An arginine stands on the helical face of the phage gp6-like head-tail connector protein from Rhizobiaceae, beside a glutamate and about one turn from a pair of histidines. This face is the target of an antibody Fv, altered here through successive trials. All structures and outcomes are computed rather than measured, with each replacement judged by how a predicted interface responds.

The target sequence is: MDQTRRFDDLDGGEAAGTARLNLEARMTVLEIVSITSLAMALDTSENANVDHAKGIASLILDTVHHRCRELGMTDEGSQSAHRYADELLSTALLSLYPNG

The starting Fv is: VH: DVQLQESGPSLVKPSQTLSLTCSVTGDSITSNEWSWIRKFPGNRLEYMGYVNRDGNTVYNPSLKSRISITRDTSKNQYYLDLNSVTTEDTATYYCANDSLAYWGQGTLVTVSA VL: DIVLTQSPATLSVTPGNSVSLSCRASQSVETILHWYQQKSHESPRLLIKYASLSMSGIPSRFSGSGSGTDFTLSINSVETEDFGMYFCQQDATSSLTFGGGTKLEIK

The two are predicted to dock like this:
């Protein structure tokens, strides 16, 4: 994926590589922040912790699904969005409840 | 606490329009998306379509030429119209929310001459 | 359309034993597959969303697993109230479809 860059910063070859690296770094930070925030939100009670966390995960996935339909996304686009959300949620759930 | 209840005729003649009402309590009709599903004899389930929060509809392609889903926000109800029915449309019809977590009790509609 | 094939069509079990119900999709649905129970004269009851996420109030003896095309609903130590029909359902595409069902009956 090509990245936008600031024309006043660098020459063409290094500017394109730097912009892509910057975007990748920003996406990595957002991913870490999202997973950490999900783990904190999913850790709400001790007695029914995994069941409650699964309920929250289901609501998040439903919200992604509904929004993709509202935006008129293709089936492929919606599935890609679901896969990414599912990866984040699964990472958070495994960190809190490694045995399921 | 969301509750849905289907109502309408239990017998419809072939070639006529099957019309059903779903009454919703515990939620506003404009706050959610609302579906129709049917179960044929022999336990086969078919998703028919839904109406979204903006009043727009999405239909199962197999029914697209015959189906209409509408709503009346003042009555907190939504409706199914299925045109040109045949005996193959005999089924138990359910209304449900979009996540299919809340279902009505179902109403059997028989299409017979 | 994505065809969901459930097997077996009928599963006879003695209460107390464990069972597994299979759902196979004709193409990948990722994890966008859900499980329902329907007892005689009742509406479908949502058990599991997104392959493995159990709904609130569902007994812990019910669990779901799988991704892609192969999915399993497991019931550990079947109880008499568990007998009835079980359906899988996908909405990974705009054409939402159900499986043909598995009837769980007393042996």
């Amino acid at each position: 994926m090509d990245q936008t860059r600031r024309f006043d910063d660098l020459d063409g070859g290094e500017a394109a590589g730097t912009a892509r690296l910057n975007l990748e770094a920003r996406m990595t930070v957002l991913e870490i922040v999202s997973i950490t925030s999900l783990a904190m939100a999913l850790d709400t009670s001790e007695n029914a912790n995994v069941d409650h966390a699964k309920g929250i995960a289901s609501l998040i996935l439903d919200t992604v699904h509904h929004r993709c339909r509202e935006l008129g996304m293709t089936d492929e686009g919606s599935q890609s969005a679901h896969r990414y959300a599912d990866e984040l949620l699964s990472t958070a759930l495994l960190s809190l409840y490694p045995n399921g | 606490d969301v509750q849905l209840q289907e109502s309408g005729p239990s017998l419809v003649k072939p070639s006529q329009t099957l019309s059903l009402t779903c009454s919703v309590t515990g939620d506003s009709i404009t706050s959610n998306e609302w579906s129709w599903i049917r179960k044929f004899p022999g336990n086969r389930l078919e998703y028919m379509g839904y109406v979204n929060r903006d009043g727009n509809t999405v239909y199962n392609p197999s029914l697209k030429s015959r189906i209409s889903i509408t709503r009346d926000t003042s009555k907190n109800q939504y409706y199914l119209d299925l045109n040109s029915v045949t005996t193959e449309d005999t089924a138990t019809y359910y209304c449900a929310n979009d996540s299919l977590a809340y279902w009505g009790q179902g109403t059997l509609v028989t299409v017979s001459a | 359309d994505i065809v969901l094939t459930q097997s077996p069509a009928t599963l006879s079990v003695t209460p107390g034993n464990s069972v597994s119900l299979s759902c196979r999709a004709s193409q990948s649905v990722e994890t966008i597959l859900h499980w329902y129970q329907q007892k005689s004269h009742e509406s479908p009851r949502l058990l599991i969303k997104y392959a493995s996420l159990s709904m609130s109030g569902i007994p812990s003896r019910f669990s779901g697993s799988g991704s892609g095309t192969d999915f399993t609903l497991s019931i550990n130590s079947v109880e008499t109230e568990d007998f009835g029909m079980y359906f899988c359902q996908q909405d990974a595409t705009s054409s939402l479809t159900f499986g043909g069902g598995t009837k769980l009956e007393i042996k």

Numbering is sequential along each chain and follows no antibody scheme. Binder residues are marked VH or VL, and unmarked residues belong to the target. At the start, the arginine, R69, forms a salt bridge with VH E33 and lies against VH Y50, while VL spans the surface from K54 to D86. Each trial modifies the best design so far, the incumbent, and is compared with it.

The first trial combines VH N56G with VL L53F. The asparagine has no lasting contact with the target, whereas the leucine rests on K54, A57 and S58. The result is a large predicted loss. No reliable binding pose emerges, so there are no contacts to show which replacement is responsible.

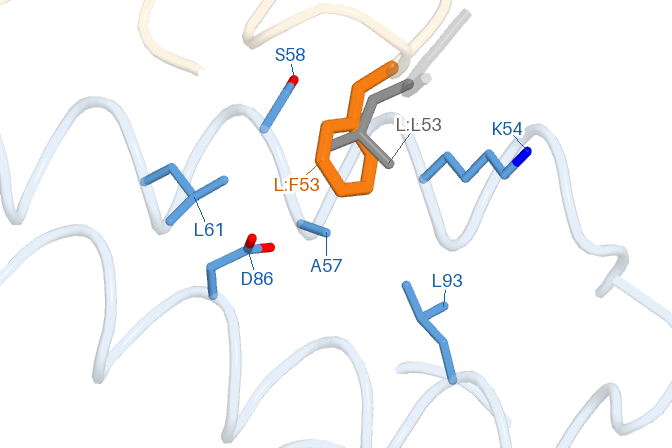
VL L53F is shown near K54, A57 and S58, with the old side chain gray, the new one orange and target residues blue. These views use one predicted model apiece and draw its polar contacts as dashes; the text counts only contacts that most of the models share.

Trial 2, VL L53Q+T93S, changes the same leucine along with a threonine that lies against D75. It too brings a large predicted loss, and the starting design stays. The Fv cannot be placed with confidence; glutamine may be too polar for the leucine's patch, but its effect is not isolated.

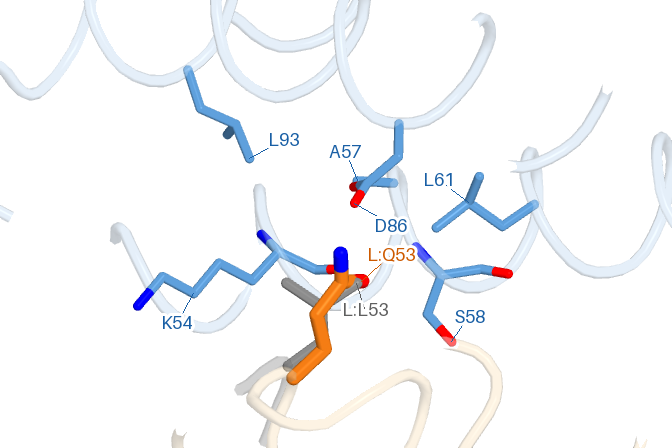
VL L53Q is shown with K54, A57, S58 and L61.

In trial 3, VL E30D+S52R+D91I replaces a glutamate paired with R83, a serine that grazes K54 and an aspartate whose backbone hydrogen-bonds to H65. A predicted gain makes this the incumbent. VL D30 keeps the R83 salt bridge and adds a hydrogen bond to Q79, VL R52 pairs with D86 and bonds to S90, and VL I91 settles against H65. The backbone bond to Q79 passes from VL A92 to VL S28. Arginine's long reach to an acidic partner plausibly helps, although the credit belongs to the set.

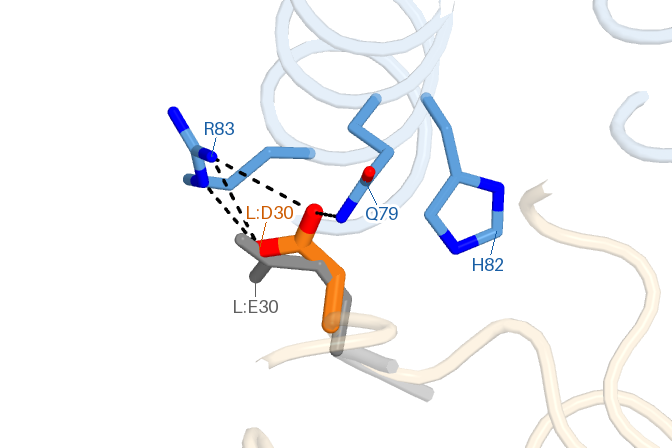
VL E30D is shown beside Q79, H82 and R83.

Trial 4 joins VH D98H to VL V29H. The aspartate hydrogen-bonds to H66, and the valine only brushes Q79. The predicted loss is large. VH H98 gives up the H66 bond and hardly reaches R69. VL H29 bonds to Q79, but VL S28 and VL D30 cease to, and VH Y50 leaves R69. One new bond seems poor compensation for disturbing both chains.

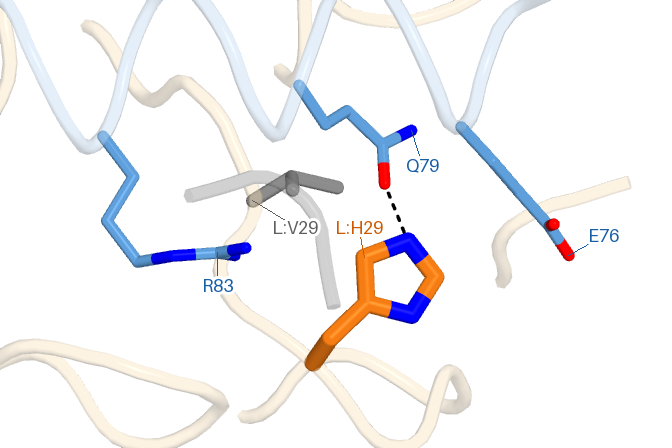
VL V29H is shown near E76, Q79 and R83, with the old binder laid onto the new pose.

Trial 5 introduces VL D30P+Y50G. The aspartate engages Q79 and R83, while the tyrosine lies across S58, L61, D62 and H82, hydrogen-bonding to the D62 side chain and the backbone of L61 and D62. A large predicted loss follows, with no dependable pose. Removing such a well-connected ring is a likely cause, though proline also takes away the charge facing R83.

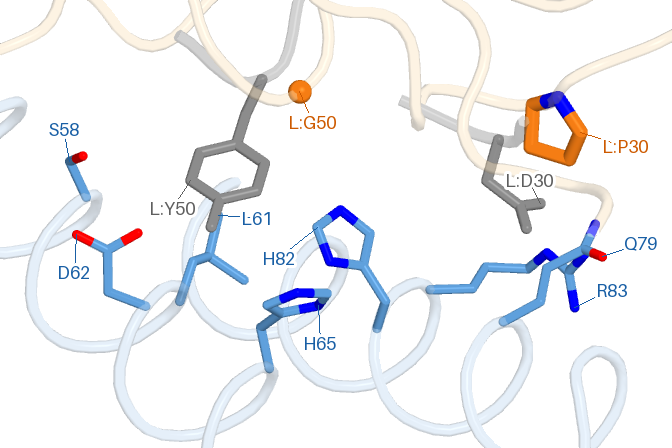
VL D30P+Y50G is shown with L61, D62, Q79, H82 and R83.

In trial 6, VL T31M+R52L+L53Y alters the threonine bonded to H82 and D86, the arginine holding D86 and S90, and the leucine on K54, A57 and S58. The design suffers a large predicted loss. VL Y53 extends its packing to L61 and L93, but VL M31 merely skims D86 and VL L52 makes no stable contact. Depriving the D86 carboxylate of its polar partners probably outweighs the wider packing.

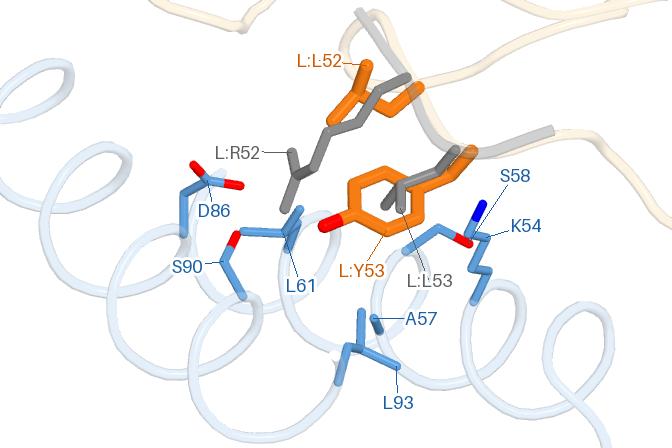
VL R52L+L53Y is shown with A57, L61, D86, S90 and L93.

Trial 7 pairs VH E33K with VL D30N, replacing the acids that bridge to R69 and R83, respectively. The outcome is a predicted loss. VH K33 only grazes H66, and VL N30 lies against H82 and R83 without the salt bridge or the Q79 bond. R69 leaves VH Y50 and bonds to the backbone of VL I91 and VL T93. The target's arginines appear better served by negative partners.

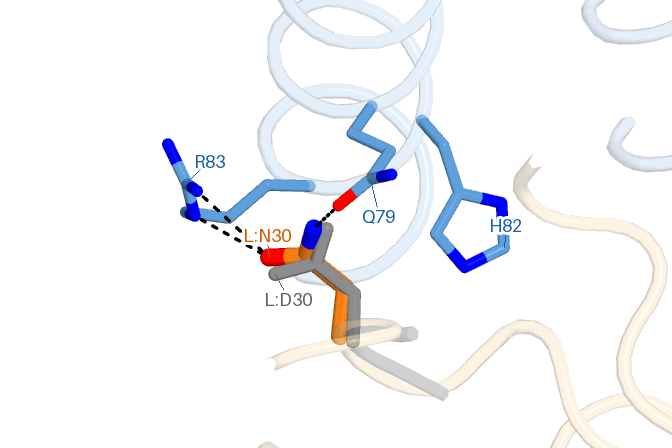
VL D30N is shown beside Q79, H82 and R83.

Trial 8, VL L53F+L96Y, revisits the leucine on K54, A57 and S58 and changes another that has no consistent target contact. It yields a predicted gain, and both replacements are carried forward. VL F53 keeps the old contacts and reaches the hydrophobic L61 and L93. VL Y96 rests on H65 and hydrogen-bonds to H65 and R69. VH D98 also gains a salt bridge to R69, and the VL S94 backbone bonds to D75. Both rings plausibly fill unused space. Phenylalanine is evidently acceptable here, so the result of trial 1 may reflect VH N56G or the earlier background.

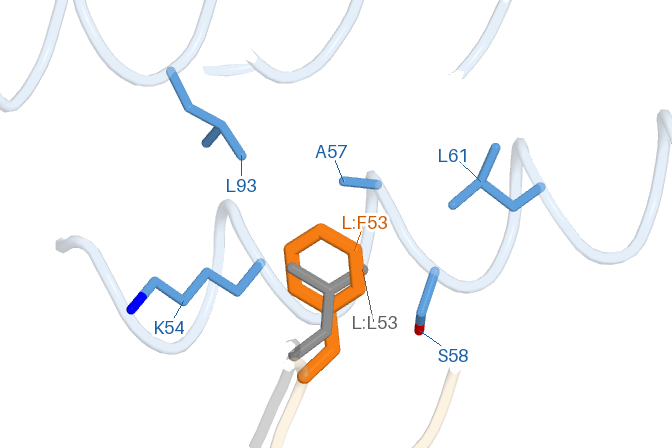
VL L53F is shown with K54, A57, S58, L61 and L93.

In trial 9, VL K49E+R52G replaces a framework lysine paired with D62 and the arginine that engages D86 and S90. This produces a large predicted loss. VL E49 bonds to S58 but puts negative charge near D62, and VL G52 is out of contact. VL T31 also loses D86, VL Y50 its bond to the D62 backbone, and VL F53 its contact with L93. Repulsion and the missing arginine may together loosen this region.

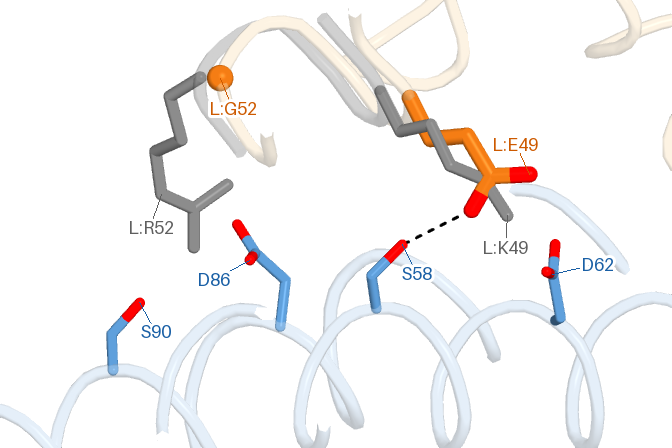
VL K49E+R52G is shown with S58, D62, D86 and S90.

Trial 10 combines VH A101D, at a position with no persistent target contact, and VL I32Q, where isoleucine lies against Q79 and H82. The pair gives a predicted gain and enters the incumbent. VH D101 remains out of contact, VL Q32 retains only H82, and VL F53 slips off L61. A salt bridge appears elsewhere, between VH R53 and E70. The local contacts do not explain the gain, which may be indirect.

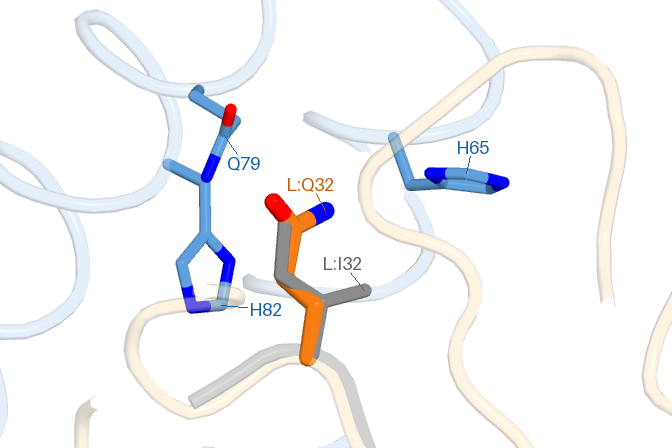
VL I32Q is shown beside H65, Q79 and H82.

Trial 11 makes VH E33D and VL K49V. The glutamate bridges to R69 while sitting near the like-charged E70, and the lysine pairs with D62. The prediction is essentially unchanged, so the incumbent stays. VH D33 preserves the R69 bridge without crowding E70, and VL V49 just brushes S58. The lysine's salt bridge thus seems dispensable, unless the two effects cancel.

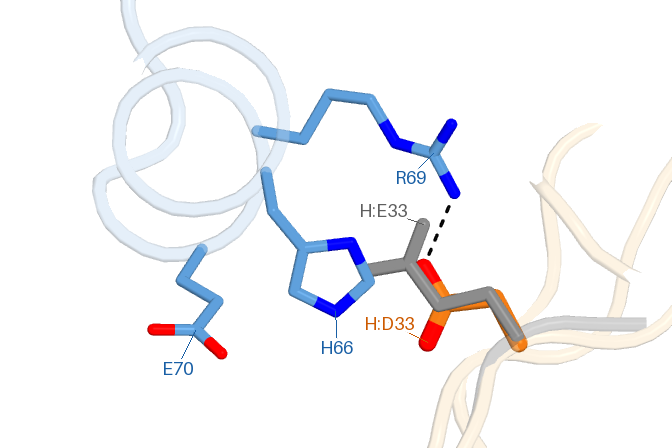
VH E33D is shown with H66, R69 and E70.

In trial 12, VL Y50H+F53L changes the tyrosine anchored on L61, D62 and H82 and the phenylalanine covering K54, A57, S58 and L93. A large predicted loss results. VL H50 still touches L61 and H82 and bonds to D62, but lacks the bonds to the target backbone. VL L53 falls short of L93, and the bridge from VH R53 to E70 disappears. Both smaller side chains probably lack the necessary reach.

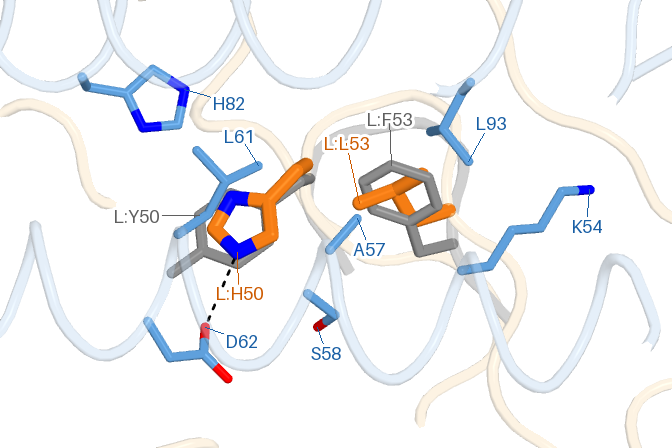
VL Y50H+F53L is shown with S58, L61, D62, H82 and L93.

Trial 13 is VL S28G+I91P+Y96F. The serine binds Q79 through its backbone, the isoleucine rests on H65, and the tyrosine bonds to H65 and R69. Together they give a predicted loss. VL G28 keeps the backbone bond, but VL P91 and VL F96 barely meet the target, and the links from VH R53 to E70 and VL S94 to D75 vanish. The missing hydroxyl and thinner packing on H65 are plausible causes.

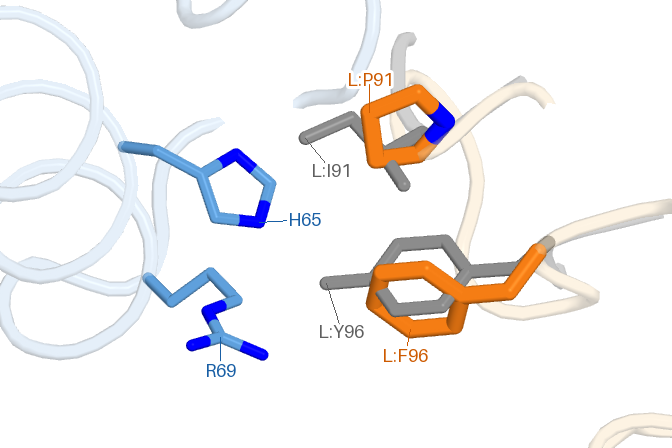
VL I91P+Y96F is shown beside H65 and R69.

Trial 14, VL S28A+Y50S+T93D, replaces the same serine at Q79, the tyrosine on L61, D62 and H82, and the threonine against D75. Here the predicted loss is large. VL A28 maintains the backbone bond, whereas VL S50 scarcely reaches L61 and H82. VL D93 presses its charge against D75, which loses its bond to VL S94. A hydroxyl without the ring seems a poor substitute for tyrosine, and repulsion may add to the cost.

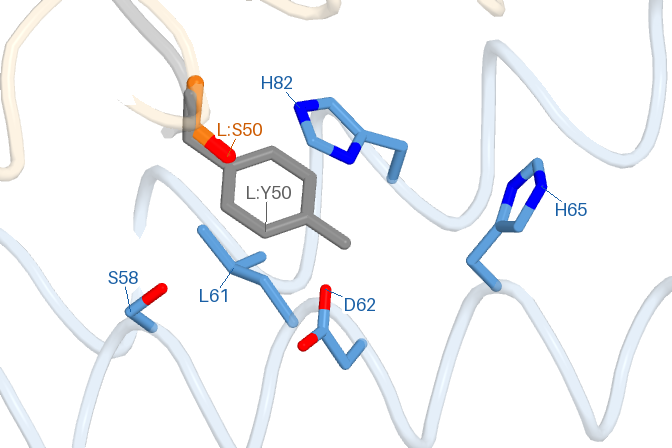
VL Y50S is shown with S58, L61, D62 and H82.

In trial 15, VL F53Y+A92P+S94M alters the phenylalanine on K54, A57, S58 and L93, an alanine against Q79, and the serine whose backbone binds D75. The combination incurs a large predicted loss. VL Y53 adds packing on L61 and a bond to D86, but VL P92 and VL M94 make only glancing contacts, and VH R53 loses E70. Distortion of the third VL loop is a reasonable suspicion, though the tyrosine cannot be cleared.

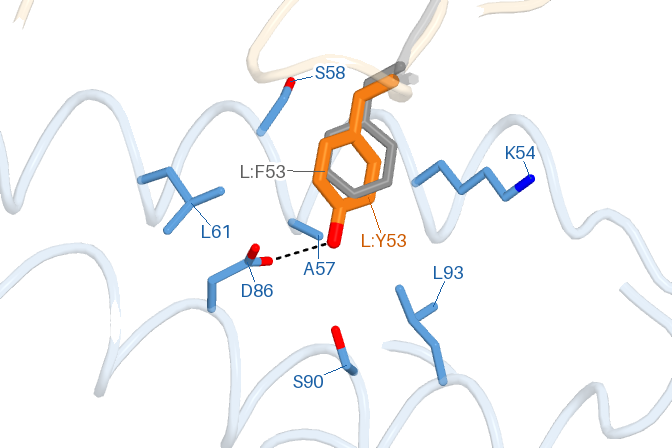
VL F53Y is shown with K54, A57, L61, D86 and L93.

Trial 16 couples VH E33Y with VL R52I, replacing the partner of R69 and the partner of D86 and S90. It registers a predicted loss. VH Y33 lies on H66 and bonds to E70, while VL I52 finds no lasting contact. The new neutral contacts apparently do not repay the lost salt bridges.

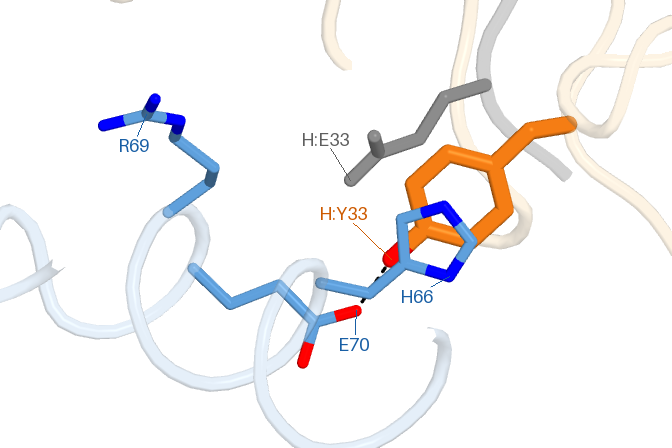
VH E33Y is shown with H66, R69 and E70.

Trial 17 combines VH Y50P and VL T93S, whose original side chains rest on R69 and D75, respectively. Neither gain nor loss is predicted, and the incumbent is retained. VH P50 barely meets R69 and VH D98 loses its bridge to it, but VL S93 hydrogen-bonds to D75 and VH E33 no longer sits close to E70. These changes may offset one another, or the VH tyrosine may contribute little.

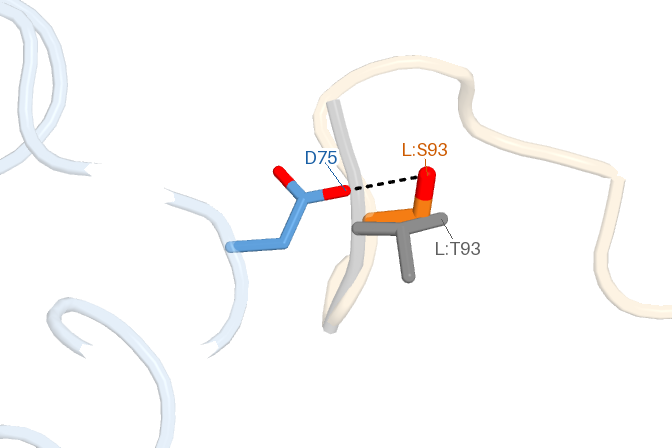
VL T93S is shown beside D75.

The best design overall is therefore that of trial 10, carrying VH A101D and VL E30D+I32Q+S52R+L53F+D91I+L96Y. It represents a large predicted gain over the start, and its interface is modelled with confidence.

Its sequence is: VH: DVQLQESGPSLVKPSQTLSLTCSVTGDSITSNEWSWIRKFPGNRLEYMGYVNRDGNTVYNPSLKSRISITRDTSKNQYYLDLNSVTTEDTATYYCANDSLDYWGQGTLVTVSA VL: DIVLTQSPATLSVTPGNSVSLSCRASQSVDTQLHWYQQKSHESPRLLIKYARFSMSGIPSRFSGSGSGTDFTLSINSVETEDFGMYFCQQIATSSYTFGGGTKLEIK

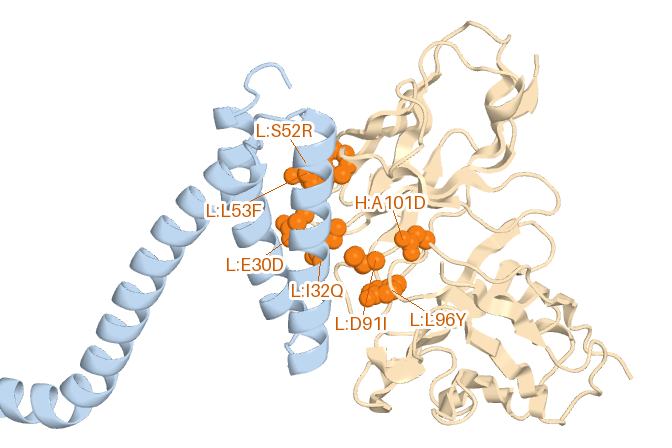
The whole final complex is shown with the target pale blue, the binder pale orange and side chains that differ from the start as orange spheres.

Since every trial changes several residues, the preferences of single positions remain inferences. The predictions favor an interface carried largely by VL and built on aromatic side chains: VL Y50 against L61, D62 and H82, VL F53 reaching from K54 to L93, and VL Y96 bonding to H65 and R69, with the hydrophobic VL I91 also on H65. Around these they favor complementary charge, namely an acid of either length at VH 33 for R69, an acid at VL 30 for R83, and arginine at VL 52 for D86 and S90. VL T31 and VH D98 supply further polar partners for D86 and H66, respectively.

There appears to be more latitude at VH 50, for valine at VL 49 and for serine at VL 93. The predictions disfavor designs that shrink VL Y50, strip D86 of polar partners, place acids against D62 or D75, or introduce proline into the contacting VL loops.